The surface this antibody Fv covers on the regulatory protein ArsR is mostly helical, with adjoining loops and a bit of strand at its edge.

Target sequence: MEQVNAILALAALAQSTRLETFRLLVRHEPDGLPAGDIARALAVPHNTMSTHLNILARAGLVSSERRSRLIVYRADVSRLRDLTLFLVQDCCGGNADLCAPLVEALNPCRSSEKVAP

Starting Fv: VH: QVQLVQSGAEVKKPGASVKVSCKAFGYDFTTDFMHWVRQAPGQGLEWVGWIWPISGRTRYAQKFQGRVTMTRDTSISTAYMELSRLRSDDTAVYYCARDGSSDVGGLDSWGQGTMVTVSS VL: DIQMTQSPSSVSASVGDRVTIACQASQYIDDYLNWYQQRPGKAPQLLIYAADNLQSGVPSRFSGSGSGTDFTLTINSLQPEDFATYYCQQDDGGPVTFGGGTKLEIK

Here is the predicted structure of the unmutated complex.
Amino acid sequence: MEQVNAILALAALAQSTRLETFRLLVRHEPDGLPAGDIARALAVPHNTMSTHLNILARAGLVSSERRSRLIVYRADVSRLRDLTLFLVQDCCGGNADLCAPLVEALNPCRSSEKVAP
Amino acid sequence: QVQLVQSGAEVKKPGASVKVSCKAFGYDFTTDFMHWVRQAPGQGLEWVGWIWPISGRTRYAQKFQGRVTMTRDTSISTAYMELSRLRSDDTAVYYCARDGSSDVGGLDSWGQGTMVTVSS
Amino acid sequence: DIQMTQSPSSVSASVGDRVTIACQASQYIDDYLNWYQQRPGKAPQLLIYAADNLQSGVPSRFSGSGSGTDFTLTINSLQPEDFATYYCQQDDGGPVTFGGGTKLEIK
């Protein structure tokens, strides 16, 4: 991942509604959610939610898919992976003891199929 | 065929609580928002709140904040609304209603209503 | 909260008439406006969603229009079964609100 793309992704997440949207979509993998359901769940006007979803999409953090009459949004888990690797890549090359607690904390993450609030 | 079946009529005294149930049939109960809407005799419709069965997340109209609790049991496809510290102006028919997706919109299936009467 | 103002509060009309019911939102709600019909003693029924989409099974004599803040329900060639109360309702993400209702009576 190039630095300019990492900065774009971090900037897109640096707002409370967009961060909450991304986390909500991660909890709803693999099905995703329509924009209207996200807006209602987060108590945000639909036009405001559409703006936030566009910002997240331009940063590659969410994608959309037409299903019949619905546009369904999903978190882009591969973009999240690439950003995480970009942030920590130098730890693995220099000091494994510095990264070991982080790697251990991430290992038990098997709950991505779980339905979240 | 989508169907919402509500519990029977209730008569309560002021200060009591009431819990109304709404059992869903014919669709995936977990994915669609369930609303509660009330109607006092001769009056219009008043939104009480919604529950999202998949998560249990709720939102309540400001008027009912602190007095209403909405819950669900996904194993029996049933939503509940409990209203506490009842007063005479809570006398109304209470409806549950399913909210379809934002693209199909609106409260497209309604329960038969539950009359709650609060009298001394 | 977004307030929904319906007008008129009641209207008398004859079978075959054309009736128009207005609904105004206190702020911009795009097209997140629904219309319901309620017959006496019955639960409400969805007529129109997203301002201008007919719900399945609703007769084509019903139509909706508008966006933003000003919305209209129109009933062409009124039938006996159309004498009911009509409600608009917004759902633009925040608290849901209904209009005060319009009672349509036989003249």

Numbering runs sequentially along each chain, not by an antibody scheme, and residues without a heavy-chain or light-chain label are the target's. All structures and binding effects here are computed, not measured.

The first mutant is heavy-chain G100F+S101Y+D103Y, all in CDR-H3. The glycine has no steady contact, the serine grazes Leu70, and the aspartate rests against it. With these replacements, the binder is predicted to end up binding far worse. No reliable pose emerges, so contacts can't explain the loss, though three new aromatic rings may overcrowd the loop.

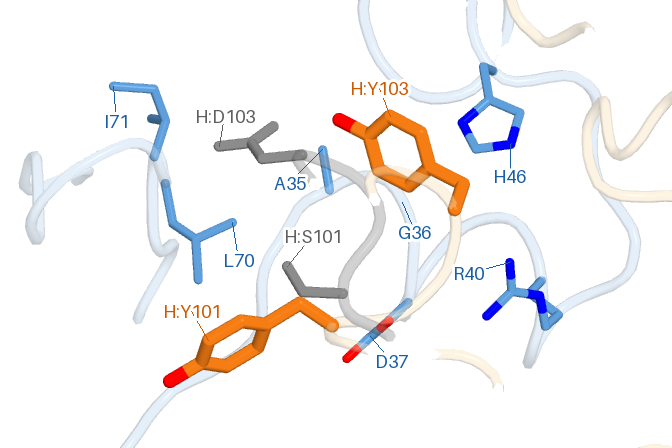
Heavy-chain D103Y and S101Y are laid onto the earlier pose near Asp37, Arg40 and Leu70, with old side chains gray, new ones orange and target residues blue. The close-ups each come from a single predicted structure, whose polar contacts are dashed; only those that persist from model to model count as bonds in the text.

Next, heavy-chain F33R+D103Y comes with light-chain D92R. The CDR-H1 phenylalanine lies against Asp37 and Arg40, the heavy-chain aspartate meets Leu70, and the CDR-L3 aspartate touches Pro45 and hydrogen-bonds to the His46 backbone. Should these be made, recognition of the target is expected to deteriorate sharply. The model can't place this mutant with confidence. An arginine beside Arg40 could be repelled, but no replacement is tested separately.

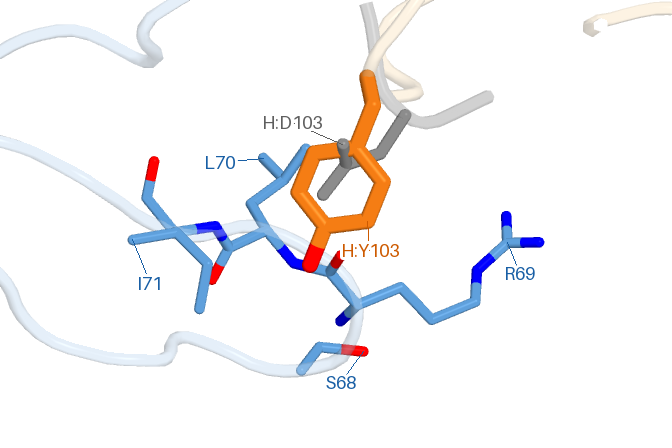
Heavy-chain D103Y is laid onto the earlier pose beside Ser68, Arg69, Leu70 and Ile71.

Now take heavy-chain S101D+V104S with light-chain D92Y. The serine and valine only brush Leu70 and Arg69, respectively, while the aspartate holds Pro45 and His46. In this mutant, the predicted bond with the target is far weaker than in the working design, still the starting Fv. The pose is too uncertain to show why.

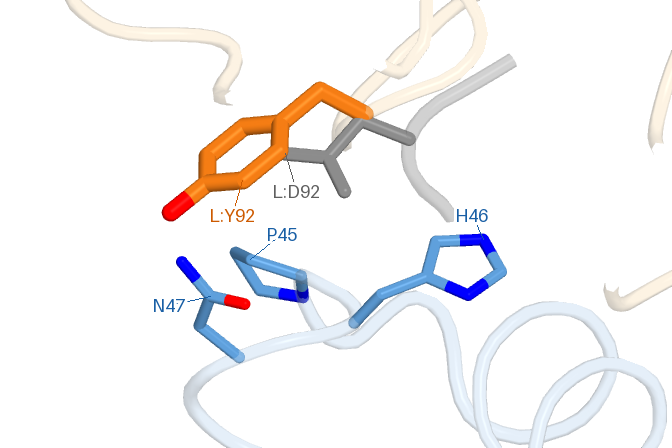
Light-chain D92Y is shown with Pro45, His46 and Asn47.

Heavy-chain W52L replaces a CDR-H2 tryptophan nestled among Leu24, His28, Leu33 and Ala41. Relative to the working design, it makes the computed interaction much weaker. There is no dependable pose to inspect, but leucine is probably too small to span this largely nonpolar patch as the broad indole ring does.

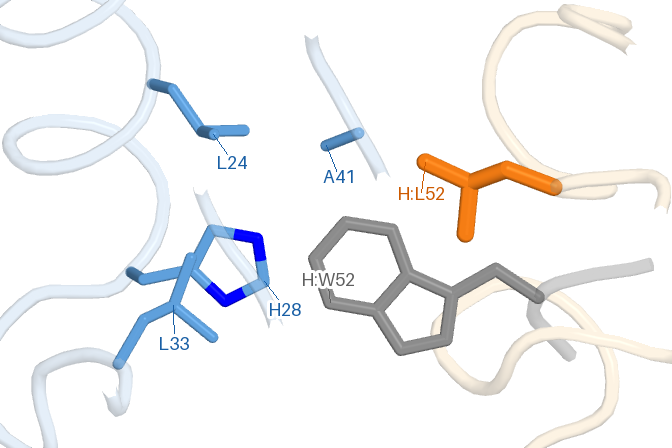
Heavy-chain W52L is shown among Leu24, His28, Leu33 and Ala41.

In the same loop, heavy-chain S55E changes a serine that just reaches Pro117. As for this replacement, the binder ends up binding better in the prediction, and the mutant becomes the working design. The glutamate forms a salt bridge with Arg27 and lies against His28, hydrogen-bonding to it. The gain likely comes from giving a nearly idle position the charge and reach to engage that helix.

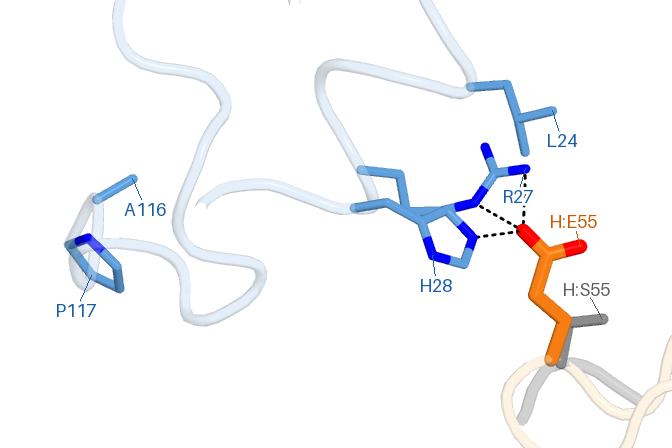
Heavy-chain S55E is shown with Leu24, Arg27, His28 and Pro117.

On that background, heavy-chain S101D+V104S with light-chain D92Y comes up again, the old residues still skimming Leu70 and Arg69 and holding Pro45 and His46. Should the set be made here, modelled recognition will deteriorate badly. The tyrosine keeps Pro45, makes a backbone-to-backbone hydrogen bond with His46 and adds a bond to Asn47. The new aspartate finds no steady partner, and the new serine hardly meets Arg69. The pose also shifts, and heavy-chain Arg59 loses its bond to the Ala41 backbone, so a local gain may be costing the overall fit.

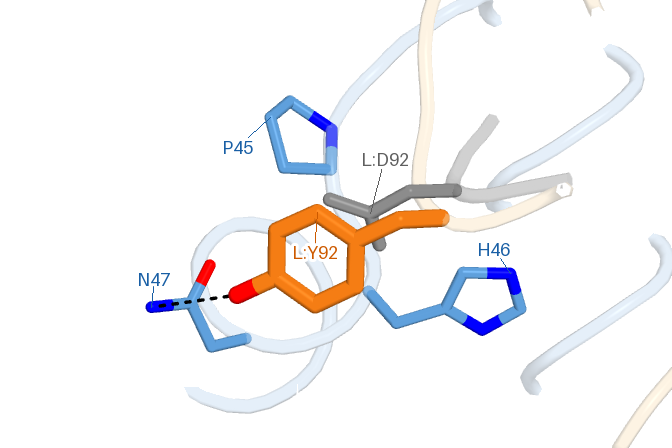
Light-chain D92Y appears beside Pro45, His46 and Asn47.

Heavy-chain E55D shortens the glutamate that engages Arg27 and His28. In the E55D mutant, the bond with the target is predicted to be weaker than in the working design. Aspartate only grazes Leu24 and His28, with neither the salt bridge nor the hydrogen bond. The charge is unchanged, so glutamate's extra methylene seems to supply necessary reach.

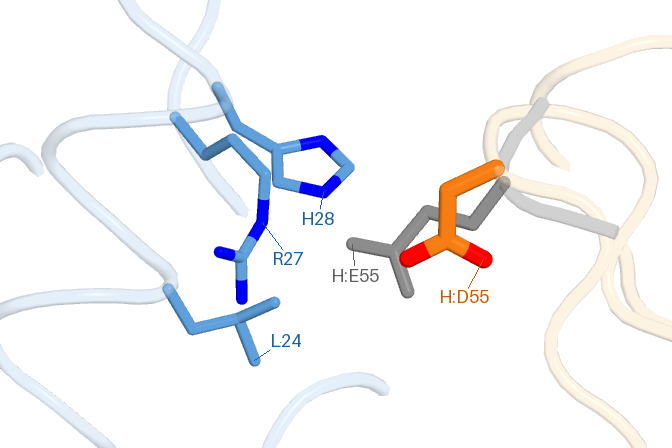
Heavy-chain E55D is shown with Leu24, Arg27 and His28.

Light-chain G93T adds a side chain where a CDR-L3 glycine lightly meets Ala39, Arg40, Ala43, Val44 and His46. Relative to the working design, it makes the predicted interaction neither clearly stronger nor weaker, and it isn't kept. The threonine leans on Pro45 and heavy-chain Phe33 gains Ala41, but heavy-chain Arg57 and Arg59 both lose hydrogen bonds to the Ala41 backbone. Gains and losses plausibly cancel.

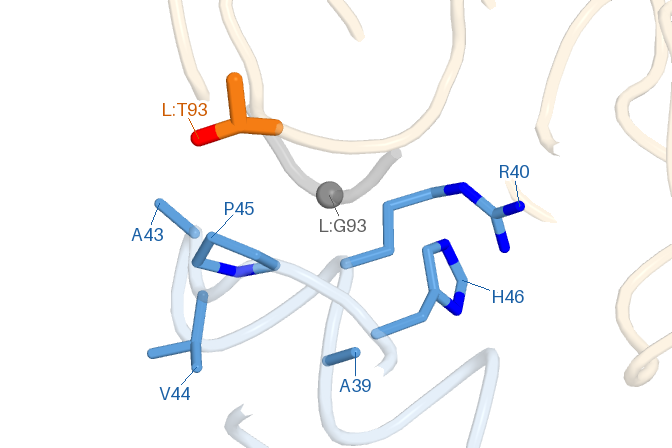
Light-chain G93T is shown with Ala39, Arg40 and the stretch from Ala43 to His46.

Heavy-chain D99I replaces a CDR-H3 aspartate that forms a salt bridge with Arg40. With D99I, the binder is computed to end up binding better, and the replacement is carried forward. Isoleucine sits against Arg40, heavy-chain Phe33 picks up Ala41, and heavy-chain Asp103 settles onto Pro34 and Gly36. Burying a carboxylate means stripping away its water, and Arg40 already has a counter-charge in light-chain Asp91, so nonpolar packing may be worth more here than another salt bridge.

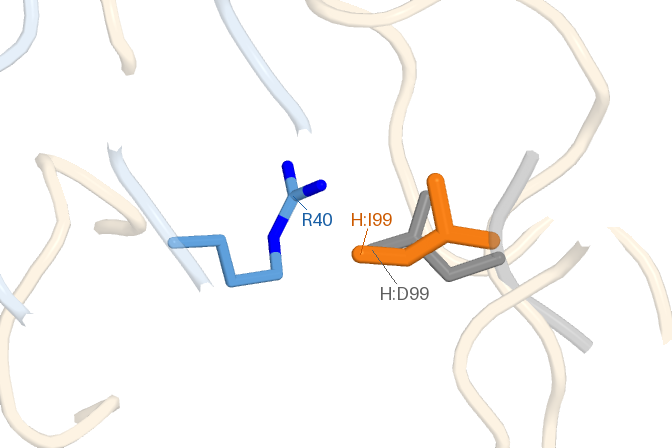
Heavy-chain D99I is shown next to Arg40.

Heavy-chain H35D alters a CDR-H1 histidine in marginal contact with that same arginine. Should it be made, recognition is expected to continue essentially unaltered, so the histidine stays. The aspartate does form a salt bridge with Arg40, while heavy-chain Asp103 loses its packing against Gly36. Again, extra charge around Arg40 seems to buy little.

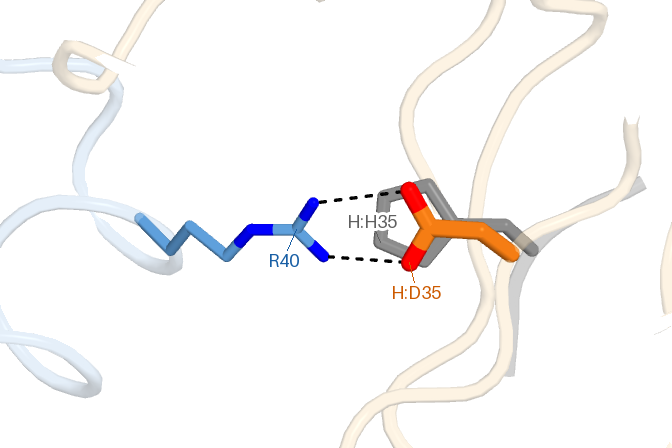
Heavy-chain H35D is shown next to Arg40.

Another mutant combines heavy-chain S101Y+V104S with light-chain Q55E. The serine brushes Leu70, and neither the valine nor the CDR-L2 glutamine now has a steady contact. In this mutant, the modelled bond is stronger than in the working design, and all three replacements are kept. The tyrosine hydrogen-bonds through its backbone to Arg69, the new serine grazes Arg40, and the glutamate has no lasting partner. Heavy-chain Asp103 gives up Pro34 and Leu70. CDR-H3 may be seated better, but no single replacement can take the credit. Both heavy-chain replacements appeared earlier in losing sets, so a failed combination doesn't rule out its members.

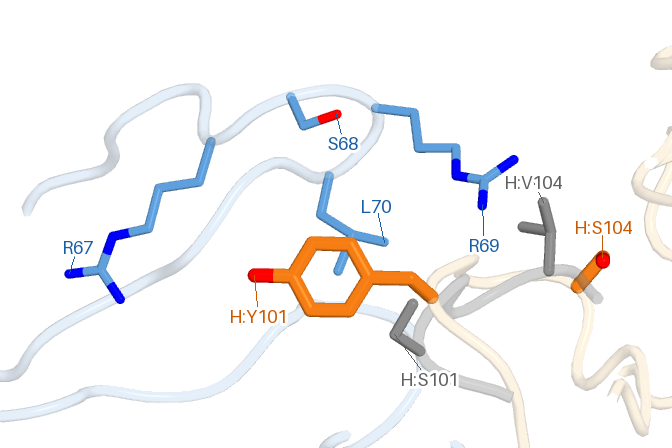
Heavy-chain S101Y and V104S are shown with Arg67, Ser68, Arg69 and Leu70.

Heavy-chain E55K reverses the charge of the glutamate paired with Arg27 and His28. Relative to the working design, it makes the predicted interaction weaker. Lysine scarcely contacts either partner, heavy-chain Trp52 loses Leu24, and light-chain Tyr49 loses a hydrogen bond to Arg69. Read alongside the aspartate mutant, this suggests the position needs both length and negative charge.

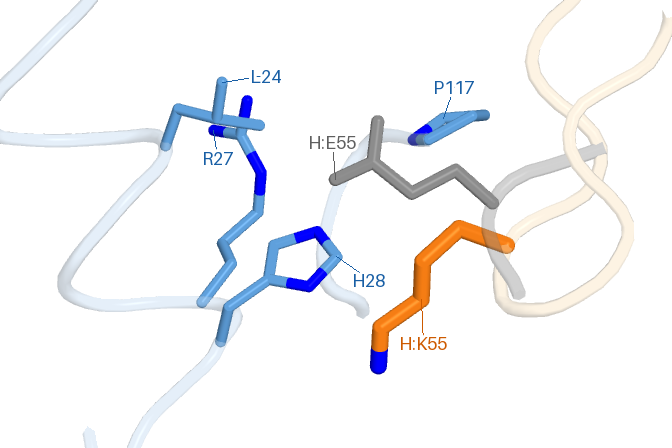
Heavy-chain E55K is shown with Leu24, Arg27, His28 and Pro117.

Then comes heavy-chain W52F+E55S with light-chain G93S. The tryptophan covers Leu24, His28, Leu33 and Ala41, the glutamate holds Arg27 and His28, and the glycine skims residues from Ala39 to His46. As for this set, the binder is predicted to end up binding far worse. Phenylalanine keeps only His28 and Leu33, heavy-chain Ser55 merely grazes Pro117, and light-chain Ser93 rests on Pro45. The CDR-H2 losses are the likely cause, in line with the single replacements at those positions, though this mutant can't apportion blame.

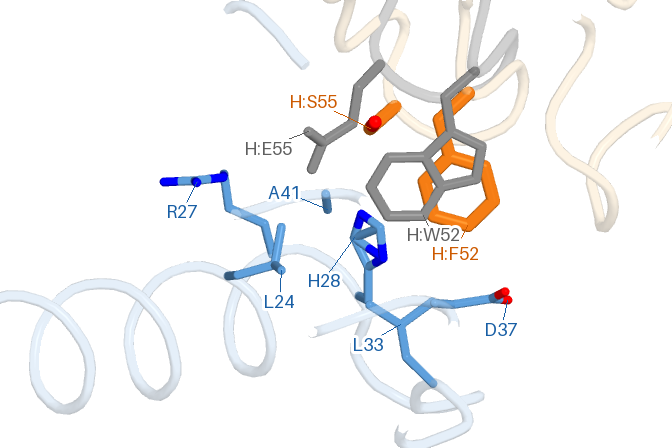
Heavy-chain W52F and E55S are shown with Leu24, Arg27, His28, Leu33 and Ala41.

Heavy-chain R57I replaces a CDR-H2 arginine that touches Ala41 and hydrogen-bonds to its backbone while lying near the like-charged Arg27. Should it be made, computed recognition will stay about the same, and the arginine remains. Isoleucine keeps the Ala41 packing without the hydrogen bond, heavy-chain Glu55 gains Leu24, and light-chain Tyr49 loses its bond to Arg69. Relief from repulsion may roughly offset the lost bonds.

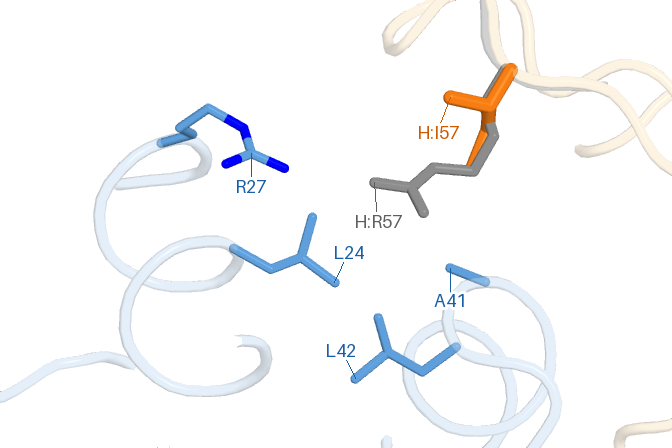
Heavy-chain R57I is shown with Leu24, Arg27, Ala41 and Leu42.

Light-chain D31N neutralizes a CDR-L1 aspartate with no stable target contact. In the D31N mutant, the predicted bond is about as strong as in the working design, and the replacement isn't adopted. Asparagine finds no partner either, which presumably explains the indifference.

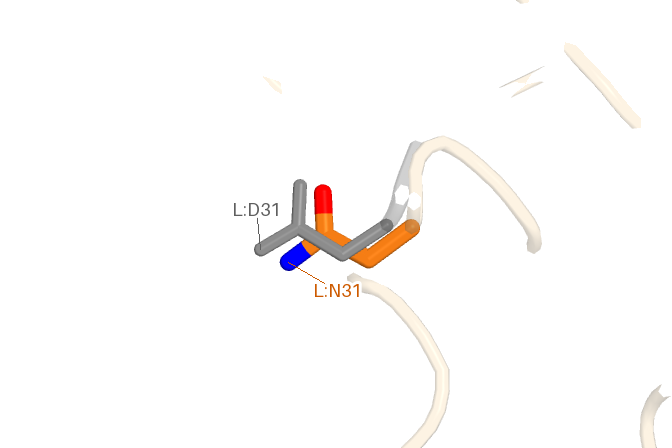
Light-chain D31N is shown with no target residue near enough to draw.

The best design overall therefore carries heavy-chain S55E+D99I+S101Y+V104S and light-chain Q55E. It is predicted to bind far better than the starting Fv, with a confidently modelled interface.

Final Fv: VH: QVQLVQSGAEVKKPGASVKVSCKAFGYDFTTDFMHWVRQAPGQGLEWVGWIWPIEGRTRYAQKFQGRVTMTRDTSISTAYMELSRLRSDDTAVYYCARIGYSDSGGLDSWGQGTMVTVSS VL: DIQMTQSPSSVSASVGDRVTIACQASQYIDDYLNWYQQRPGKAPQLLIYAADNLESGVPSRFSGSGSGTDFTLTINSLQPEDFATYYCQQDDGGPVTFGGGTKLEIK

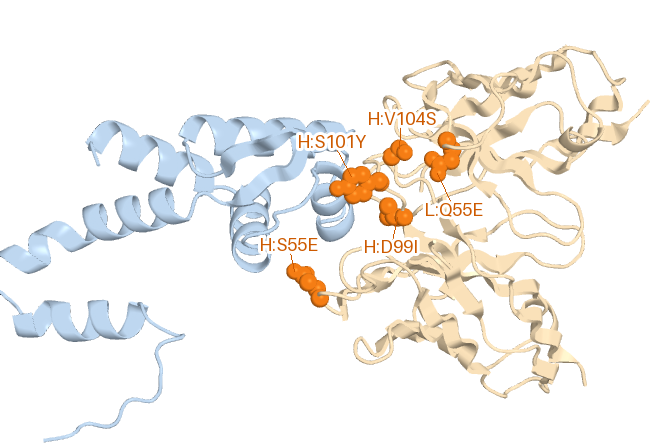
The whole final complex has the target in pale blue and the binder in pale orange, with side chains that differ from the start as orange spheres.

For this target, the predictions favor a large aromatic at heavy-chain 52, with tryptophan covering Leu24, His28, Leu33 and Ala41, and a glutamate at heavy-chain 55 to reach Arg27 and His28. Around Arg40, they favor nonpolar packing from heavy-chain Phe33, Trp50 and Ile99, with light-chain Asp91 supplying the counter-charge. Light-chain Tyr32 and Asp92 hold the target's His46 loop, heavy-chain Arg59 bonds to the target's helical backbone, and light-chain Tyr49 and the backbone of heavy-chain Tyr101 engage Arg69. They argue against shrinking heavy-chain Trp52 and against shortening heavy-chain Glu55 or reversing its charge, and extra acid beside Arg40 brings no predicted gain. Filling CDR-H3 with aromatics or putting a bulky residue at light-chain 92 also looks unfavorable, though that evidence comes only from combined replacements.